Target, the ribonuclease P protein component from a Bacteroidales bacterium: MDFGFPKHEKVCFKKDIDALLESGDVVFRYPLRVLYRNNTGSECHRALFTVPKKSFKRAVVRNLLKRRMREAYRHLKHLLGGEPFCDLMFIYVAKEIKDYGSIFSKMGEILVKIAGSGTKGNDLPAADAAEVL

Starting antibody Fv, numbered sequentially along each chain: VH: EVQLQESGPSLVKPSQTLSLTCSVTGDSVASDDWSWIRKFPGNKLEYMGYILSSGSTNYHPSLKSRISITRDTSKNQYYLQLNSVTTEDTATYYCARDSGDYWGQGTSVTVSS VL: DIVLTQSPATLSVTPGDSVSLSCRASQSVRKALHWYQQKSHESPRLLIKYADVRSSGIPSRFSGSGSGTDFTLSINSVETEDFGMYFCQQSLQSPRTFGGGTKLEIK

Structure prediction before any mutation:
């Protein structure tokens, strides 16, 4: 079954992850912080989803939250449009488990902001996002 | 269950400041985004602005010189202040969670001499 | 500002009819278009978010479609509790804007 988030839409190379952490622009809508940057070598938007171990000790909880973020992204990624294509890192920063509806709505607002910004100013610096990881 | 309730004056004189309070239960004002919307006579809705969990605000450009949205997270409330009101500010004012899923019941405000 | 134009201004229908309400944007809002219902003396109620996703608890007779500039709210087999005002709202561009509304009334 195709989940609508295939492997070529995932950020999987360390150098691309490092680039996001070092120089990514930031959009923040609690409980989500998102780092993003243009990915000049790709034909699509690419994403990865993280939940810090220090916030949630149990892997089953972290996997639940990652699945909620991925499902919301899968339904909303069309808001990003076409070019320029981006790499995006989604970071769950809350200490409580938010329901799918909340995550979905904040994902929508984040993607709208990214799509309309043209890389304008950030809500929070990228260094703060790396510290959460 | 999230609940929002507006409170404030129902009558304000022109040139005065309109101040409204939204009291929130069932959710944390500090951990979500909150908006103010108004409905004019004739069923026209206007999105006035919002305050993010970070404390950052966004305002309708036509209101930017005279609107302020603030919060007191210890009281779990957020506020609307609209300066220098005119009769054109007569409306029903709603507070809402910014995702649009929970609204207050609305408060009618008349600006009149 | 993005202007949202709703048509018709009024729809008079018999319960059981199926109807479509139109919202046209002055420029593309992609799928950042939402639908609200407001009955007399009530607050707005979110029906559809992001053009085609039903909000929690919304009956399946409500559906949304469209992208870009042209959007439709469809109500399959209108029920008596469905009459009232319907508004579209875009969230792609600041300021967020509402349409002028469509009144759905029982014939």

All structures and binding effects described here are computed, and none is measured.

## Step 1: light Y50Q and R96N

Light Y50 in CDR-L2 lies against target L76, L79, F104 and G108 and hydrogen-bonds to E109, while light R96 in CDR-L3 forms a salt bridge with that glutamate. Mutating them to glutamine and asparagine gives a large predicted loss, so the starting design remains the parent. The variant has no reliable pose. Glutamine probably cannot cover the hydrophobic patch as the ring does, and asparagine cannot replace the positive charge.

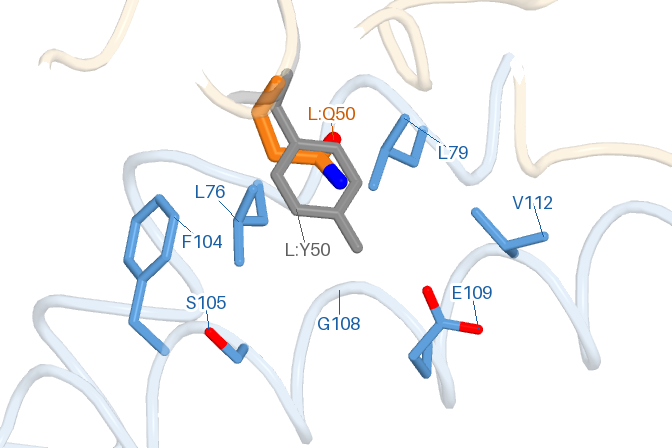
Light Y50Q on the parent's pose, with the old side chain gray, the new one orange and target residues, including L76, L79, F104 and E109, blue. In every panel, a dashed line is a polar contact in that particular model; the text counts only contacts that most of the models share.

## Step 2: heavy S53Y, light L92V

Heavy S53 in CDR-H2 only grazes target F28 and Y30, and light L92 just reaches target V112. With tyrosine and valine in their places, predicted affinity rises, and this becomes the parent.

Heavy Y53 packs against both aromatic residues, while light V92 has no lasting contact. The pose shifts, and heavy S31 stops packing against target Y30. A ring can bury more of this aromatic surface than serine, a plausible source of the gain, though the mutations are not tested separately.

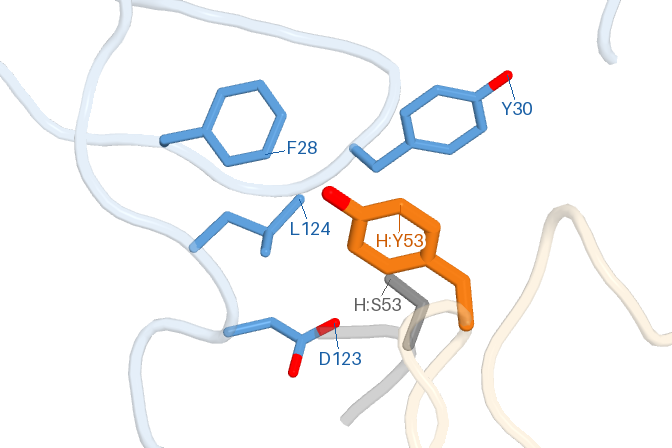
Heavy S53Y beside target F28 and Y30.

## Step 3: heavy L52Y, light R96I

In the new parent's pose, neither heavy L52 nor light R96 holds a steady contact. Changing them to tyrosine and isoleucine is expected to reduce affinity sharply. The binder shifts, with heavy Y52 resting on target G121 and hydrogen-bonding to its backbone, and light I96 unengaged. These contacts do not explain the loss.

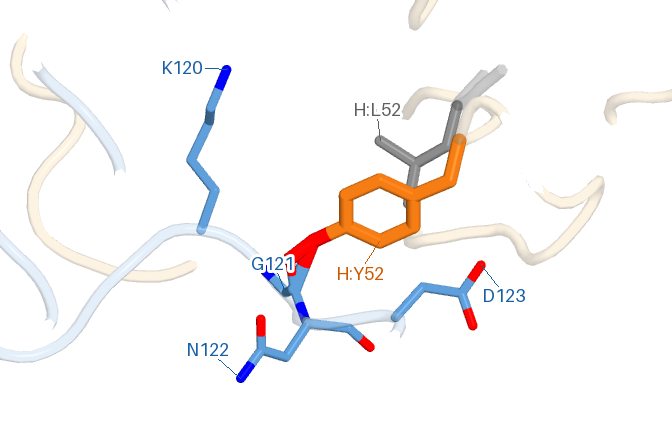
Heavy L52Y near target K120, G121 and N122.

## Step 4: heavy S56T, light Y50N

Heavy S56, which has no stable target partner, becomes threonine. Light Y50, now covering target L76, L79, G108 and V112 and bonding to the E109 backbone, becomes asparagine. Predicted affinity falls steeply, and no dependable pose emerges. As in step 1, a smaller amide replaces the ring, suggesting that hydrogen-bonding ability alone is not enough on this patch.

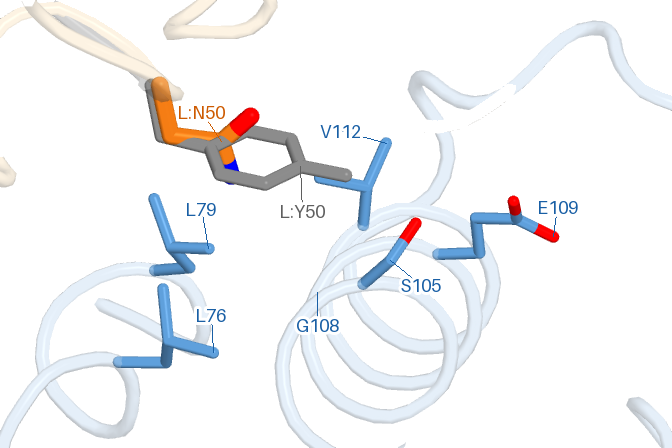
Light Y50N on the parent's pose, with target L76, L79, G108, E109 and V112.

## Step 5: heavy D33E and D98A

Heavy D33 in CDR-H1, salt-bridged to target K106, lengthens to glutamate. Heavy D98 in CDR-H3, close to the similarly charged target E109, shrinks to alanine. The result is a large predicted loss, with the binder's placement uncertain. Alanine should ease the repulsion, so the longer acid may fit poorly beside target K106, but either mutation could be responsible.

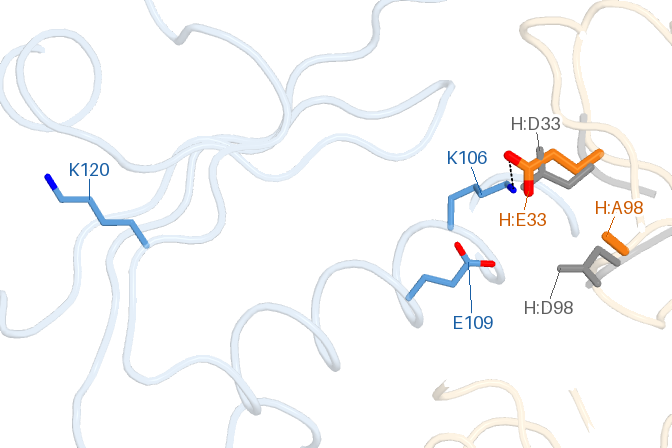
Heavy D33E and D98A with target K106 and E109.

## Step 6: heavy S54D, light K49Y and D52S

Heavy S54 makes no sustained contact, the framework residue light K49 leans on target F104, and light D52 packs and hydrogen-bonds with target H78. Mutating them to aspartate, tyrosine and serine is expected to reduce affinity greatly. The variant cannot be placed with confidence. Crowding near target F104 or a weaker hold on H78 might contribute.

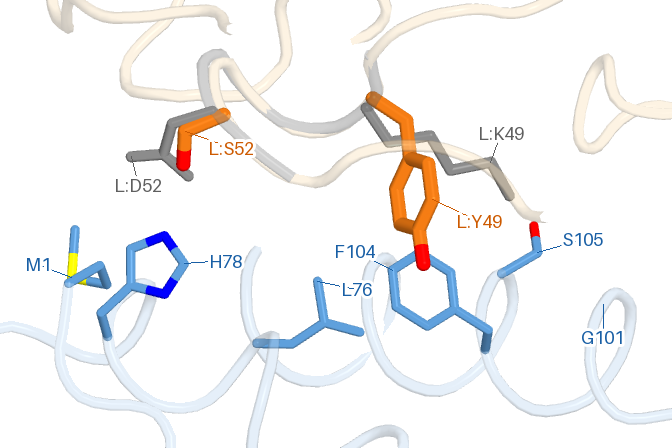
Light K49Y and D52S on the parent's pose, near target H78 and F104.

## Step 7: heavy S54R and D98Q, light S91H

Arginine and histidine replace heavy S54 and light S91, neither steadily in contact, and glutamine replaces heavy D98 beside target E109. Predicted affinity falls. In a shifted pose, heavy R54 lies against target F28 and L124, heavy Q98 brushes K106 and E109, and light H91 grazes E109 and V112. Accommodating bulkier residues at the serine positions may cost more than the new contacts return.

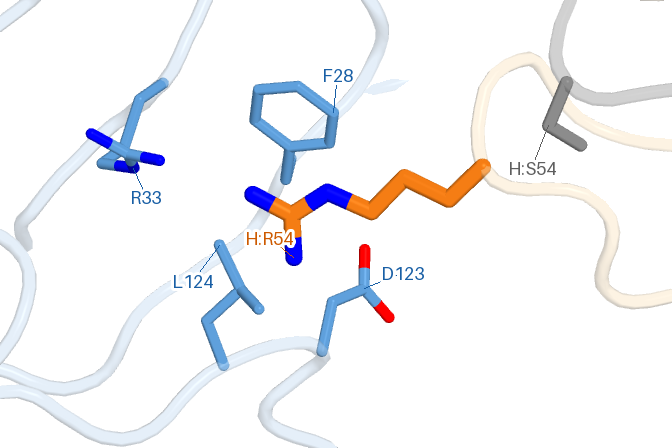
Heavy S54R with target F28, R33 and L124.

## Step 8: heavy L52P and R97A, light S91E

Heavy R97, which forms a salt bridge with target D99, becomes alanine. Heavy L52 and light S91, both without firm contacts, become proline and glutamate. A large predicted loss follows, and the pose is unresolved. Alanine cannot keep the salt bridge, proline may distort CDR-H2, and glutamate may be repelled by target E109, but these effects cannot be separated.

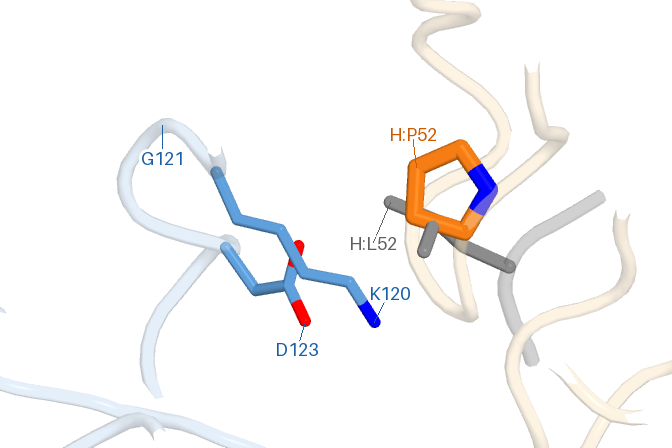
Heavy L52P near target K120, G121 and D123.

## Step 9: heavy S54Y, light S91T

The same unengaged serines, heavy S54 and light S91, now become tyrosine and threonine. Predicted affinity falls far below the parent's. The pose moves, with heavy Y54 against target F28 and light T91 just reaching target V112. The contacts offer no clear cause, though as in step 7, extra bulk here accompanies a shift and a loss.

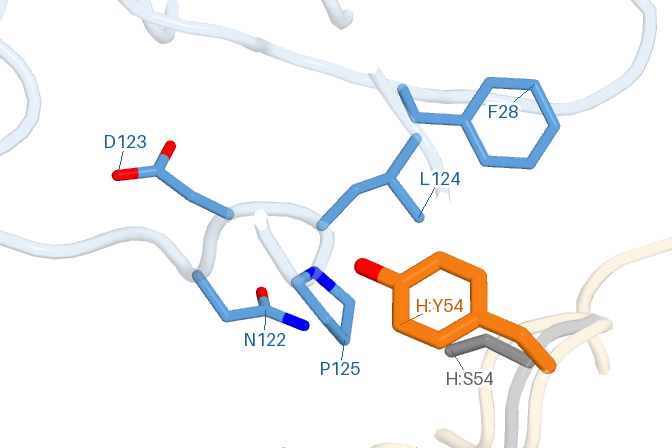
Heavy S54Y near target F28 and L124, with the parent laid onto the variant's pose.

## Step 10: heavy S31P and Y53E

Heavy S31 hydrogen-bonds to target E96 and K98, reaching K98 through its backbone too, and heavy Y53 sits on target F28 and Y30. Replacing them with proline and glutamate brings a large predicted loss. No trustworthy pose is found. Both mutations plausibly hurt, since proline lacks serine's hydroxyl and backbone NH, and glutamate puts a charge against aromatic rings.

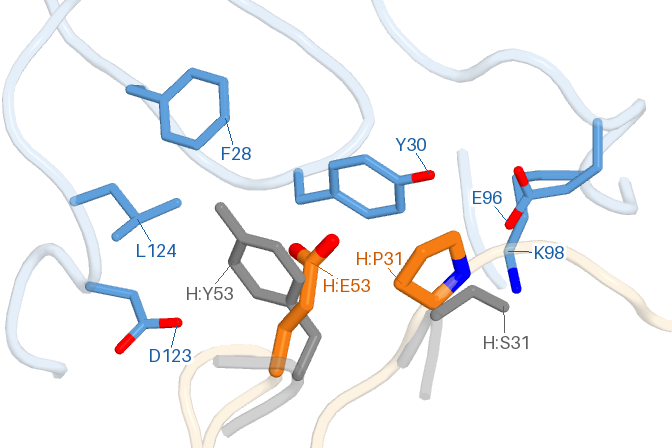
Heavy Y53E and S31P on the parent's pose, with target F28, Y30, E96 and K98.

## Step 11: heavy L52D and D98Q, light S55D

Heavy L52 and light S55, neither with a persistent contact, become aspartates, and heavy D98 near target E109 again becomes glutamine. The combination is expected to enhance affinity, and all three mutations pass into the new parent.

The new aspartates remain without steady partners, and heavy Q98 lightly touches target K106 and E109. The pose shifts, bringing light R30 onto target G116 and heavy R97 near the positive target K98. Relief of repulsion with target E109 is a reasonable explanation, although D98Q also appears in the loss at step 7, so any benefit depends on the accompanying mutations.

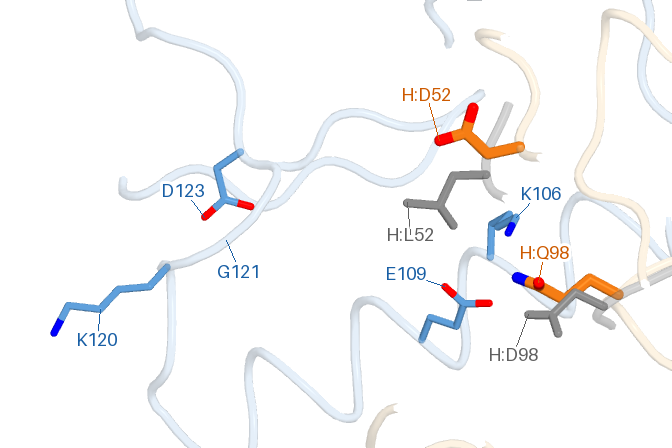
Heavy L52D and D98Q with target K106, E109 and K120.

## Step 12: heavy Y53R, light A32P

Arginine replaces heavy Y53 on target F28 and Y30, and proline replaces light A32, which skims target V112. Predicted affinity falls sharply, leaving no well-defined pose. Together with step 10, this suggests that the aromatic patch prefers a ring to either charge. Both steps also introduce a proline, however, which could itself disturb a loop.

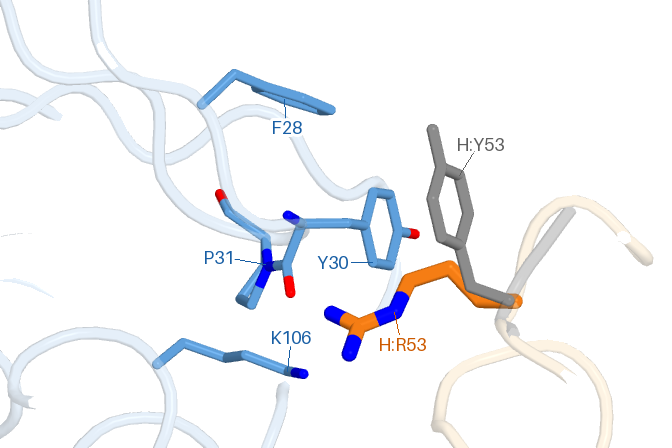
Heavy Y53R on the parent's pose, beside target F28 and Y30.

## Step 13: light K31G and R96Y

Light K31 rests against target L79, and in this parent light R96 again forms a salt bridge with target E109. Mutating them to glycine and tyrosine leaves predicted affinity about level, and the parent is kept. Light G31 only grazes target L79, and light Y96 finds no steady partner. Either the old contacts matter little, or a benefit from glycine offsets the lost salt bridge.

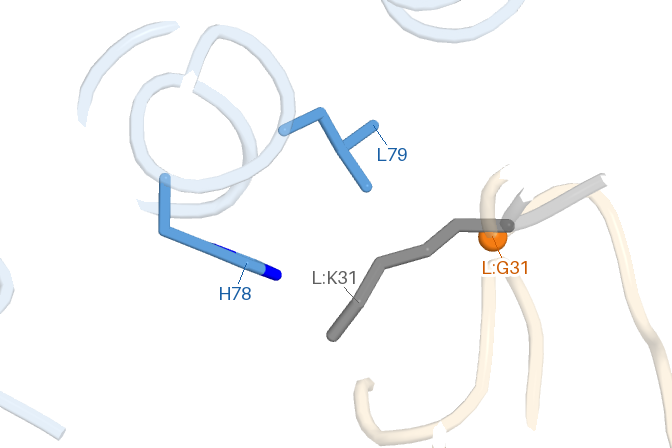
Light K31G beside target H78 and L79.

## Step 14: heavy D32E and Q98H, light D52N

Heavy D32 pairs with target K98 and hydrogen-bonds to S102, heavy Q98 brushes target K106 and E109, and light D52 bonds and packs with target H78. With glutamate, histidine and asparagine respectively, predicted affinity is essentially unchanged, so the parent stays.

Heavy E32 keeps the aspartate's interactions, heavy H98 skims target E109, and light N52 only grazes target M1 and H78. Light R30 trades packing on target G116 for a hydrogen bond to the V112 backbone, and light V53 meets target H75. Target K98 loses both its salt bridge with heavy D27 and its unfavorable closeness to heavy R97. These exchanges may roughly cancel.

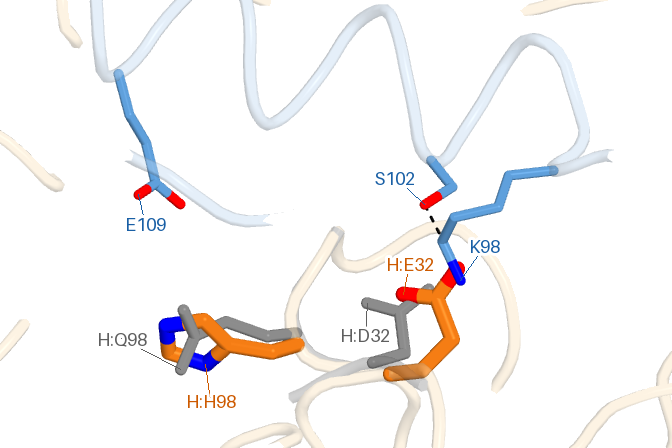
Heavy D32E and Q98H near target K98, S102 and E109, with the parent laid onto the variant's pose.

## Step 15: heavy D27M and D32W, light D52L

Heavy D27 and D32 both form salt bridges with target K98, the former also lying near target D99 and the latter bonding to S102. Light D52 hydrogen-bonds to target H78. Making all three hydrophobic gives a large predicted loss.

Heavy M27 just reaches target D99, while heavy W32 and light L52 pack against target S102 and H78 without hydrogen bonds. Heavy S31 also stops packing against target E96. Nonpolar contact probably cannot replace the charge pairing around target K98, even with heavy R97 no longer close to it.

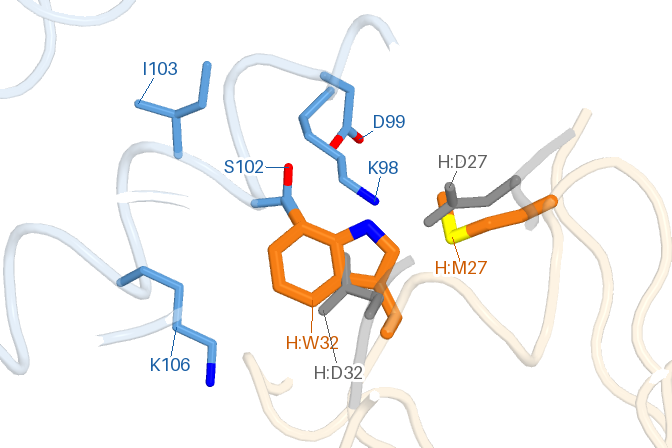
Heavy D32W and D27M with target K98, D99 and S102.

## Step 16: light K31G and D52N

Light K31, against target L79, becomes glycine, and light D52, bonded to target H78, becomes asparagine. The pair yields a predicted gain and is carried forward. Light G31 now only brushes target L79, and light N52 lightly touches target M1 and H78, so the contacts do not account for the gain. Each mutation appeared earlier in a neutral step. They may help only together, or their earlier companions may have masked a benefit.

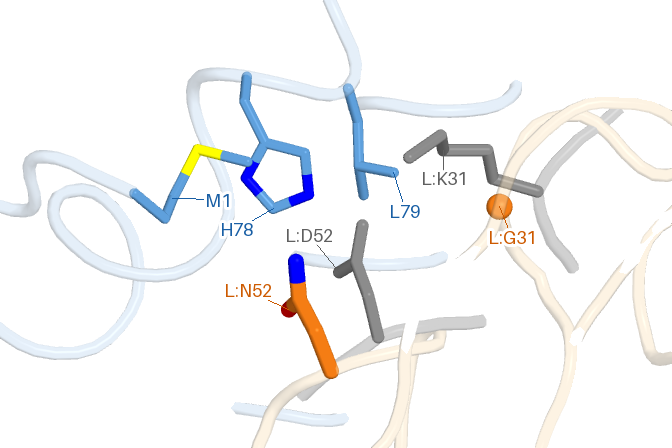
Light D52N and K31G near target M1, H78 and L79.

## The resulting design

The best design comes from step 16 and shows a large predicted gain over the start, with a confidently modelled interface. It carries heavy L52D, S53Y and D98Q, and light K31G, D52N, S55D and L92V.

Its sequence: VH: EVQLQESGPSLVKPSQTLSLTCSVTGDSVASDDWSWIRKFPGNKLEYMGYIDYSGSTNYHPSLKSRISITRDTSKNQYYLQLNSVTTEDTATYYCARQSGDYWGQGTSVTVSS VL: DIVLTQSPATLSVTPGDSVSLSCRASQSVRGALHWYQQKSHESPRLLIKYANVRDSGIPSRFSGSGSGTDFTLSINSVETEDFGMYFCQQSVQSPRTFGGGTKLEIK

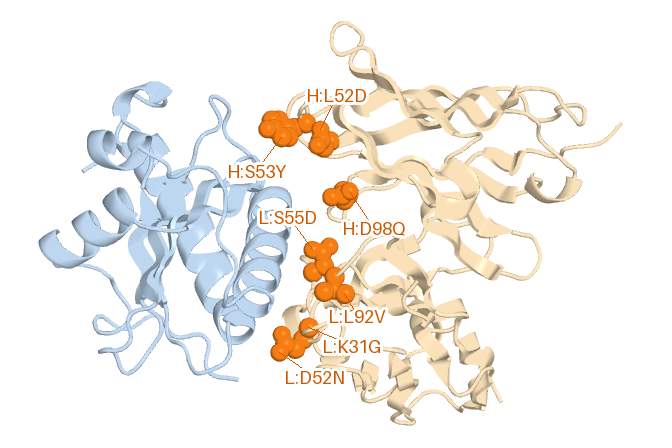
The whole final complex, with the target pale blue, the binder pale orange and side chains that differ from the start as orange spheres.

## What this target wants from a binder

Every step combines mutations, so preferences at single positions are inferences. The predictions favor aromatic rings on two nonpolar patches: light Y50 over target L76, L79, G108 and V112, with a hydrogen bond to the E109 backbone, and heavy Y53 against target F28 and Y30. Light K49 and V53 add packing on target F104, as light R30 does on target V112.

The target's lysines are best matched by acids, with heavy D27 and D32 at target K98 and heavy D33 at target K106. Glutamate appears tolerated at heavy 32 but is doubtful at heavy 33. Heavy S31 provides a small hydrogen-bonding side chain for target E96 and K98. Heavy R97 pairs with target D99, and light R96, perhaps more replaceable, pairs with target E109. A neutral polar residue seems to suit heavy 98, and glycine at light 31 is favored together with asparagine at light 52.

The predictions argue against trading either tyrosine for an amide or a charge where this was tried, making the acids around target K98 hydrophobic, putting proline into the binding loops, or enlarging heavy S54 and light S91. They also give no reason to pursue added contact for its own sake, since several variants gain contacts while their predicted affinity falls.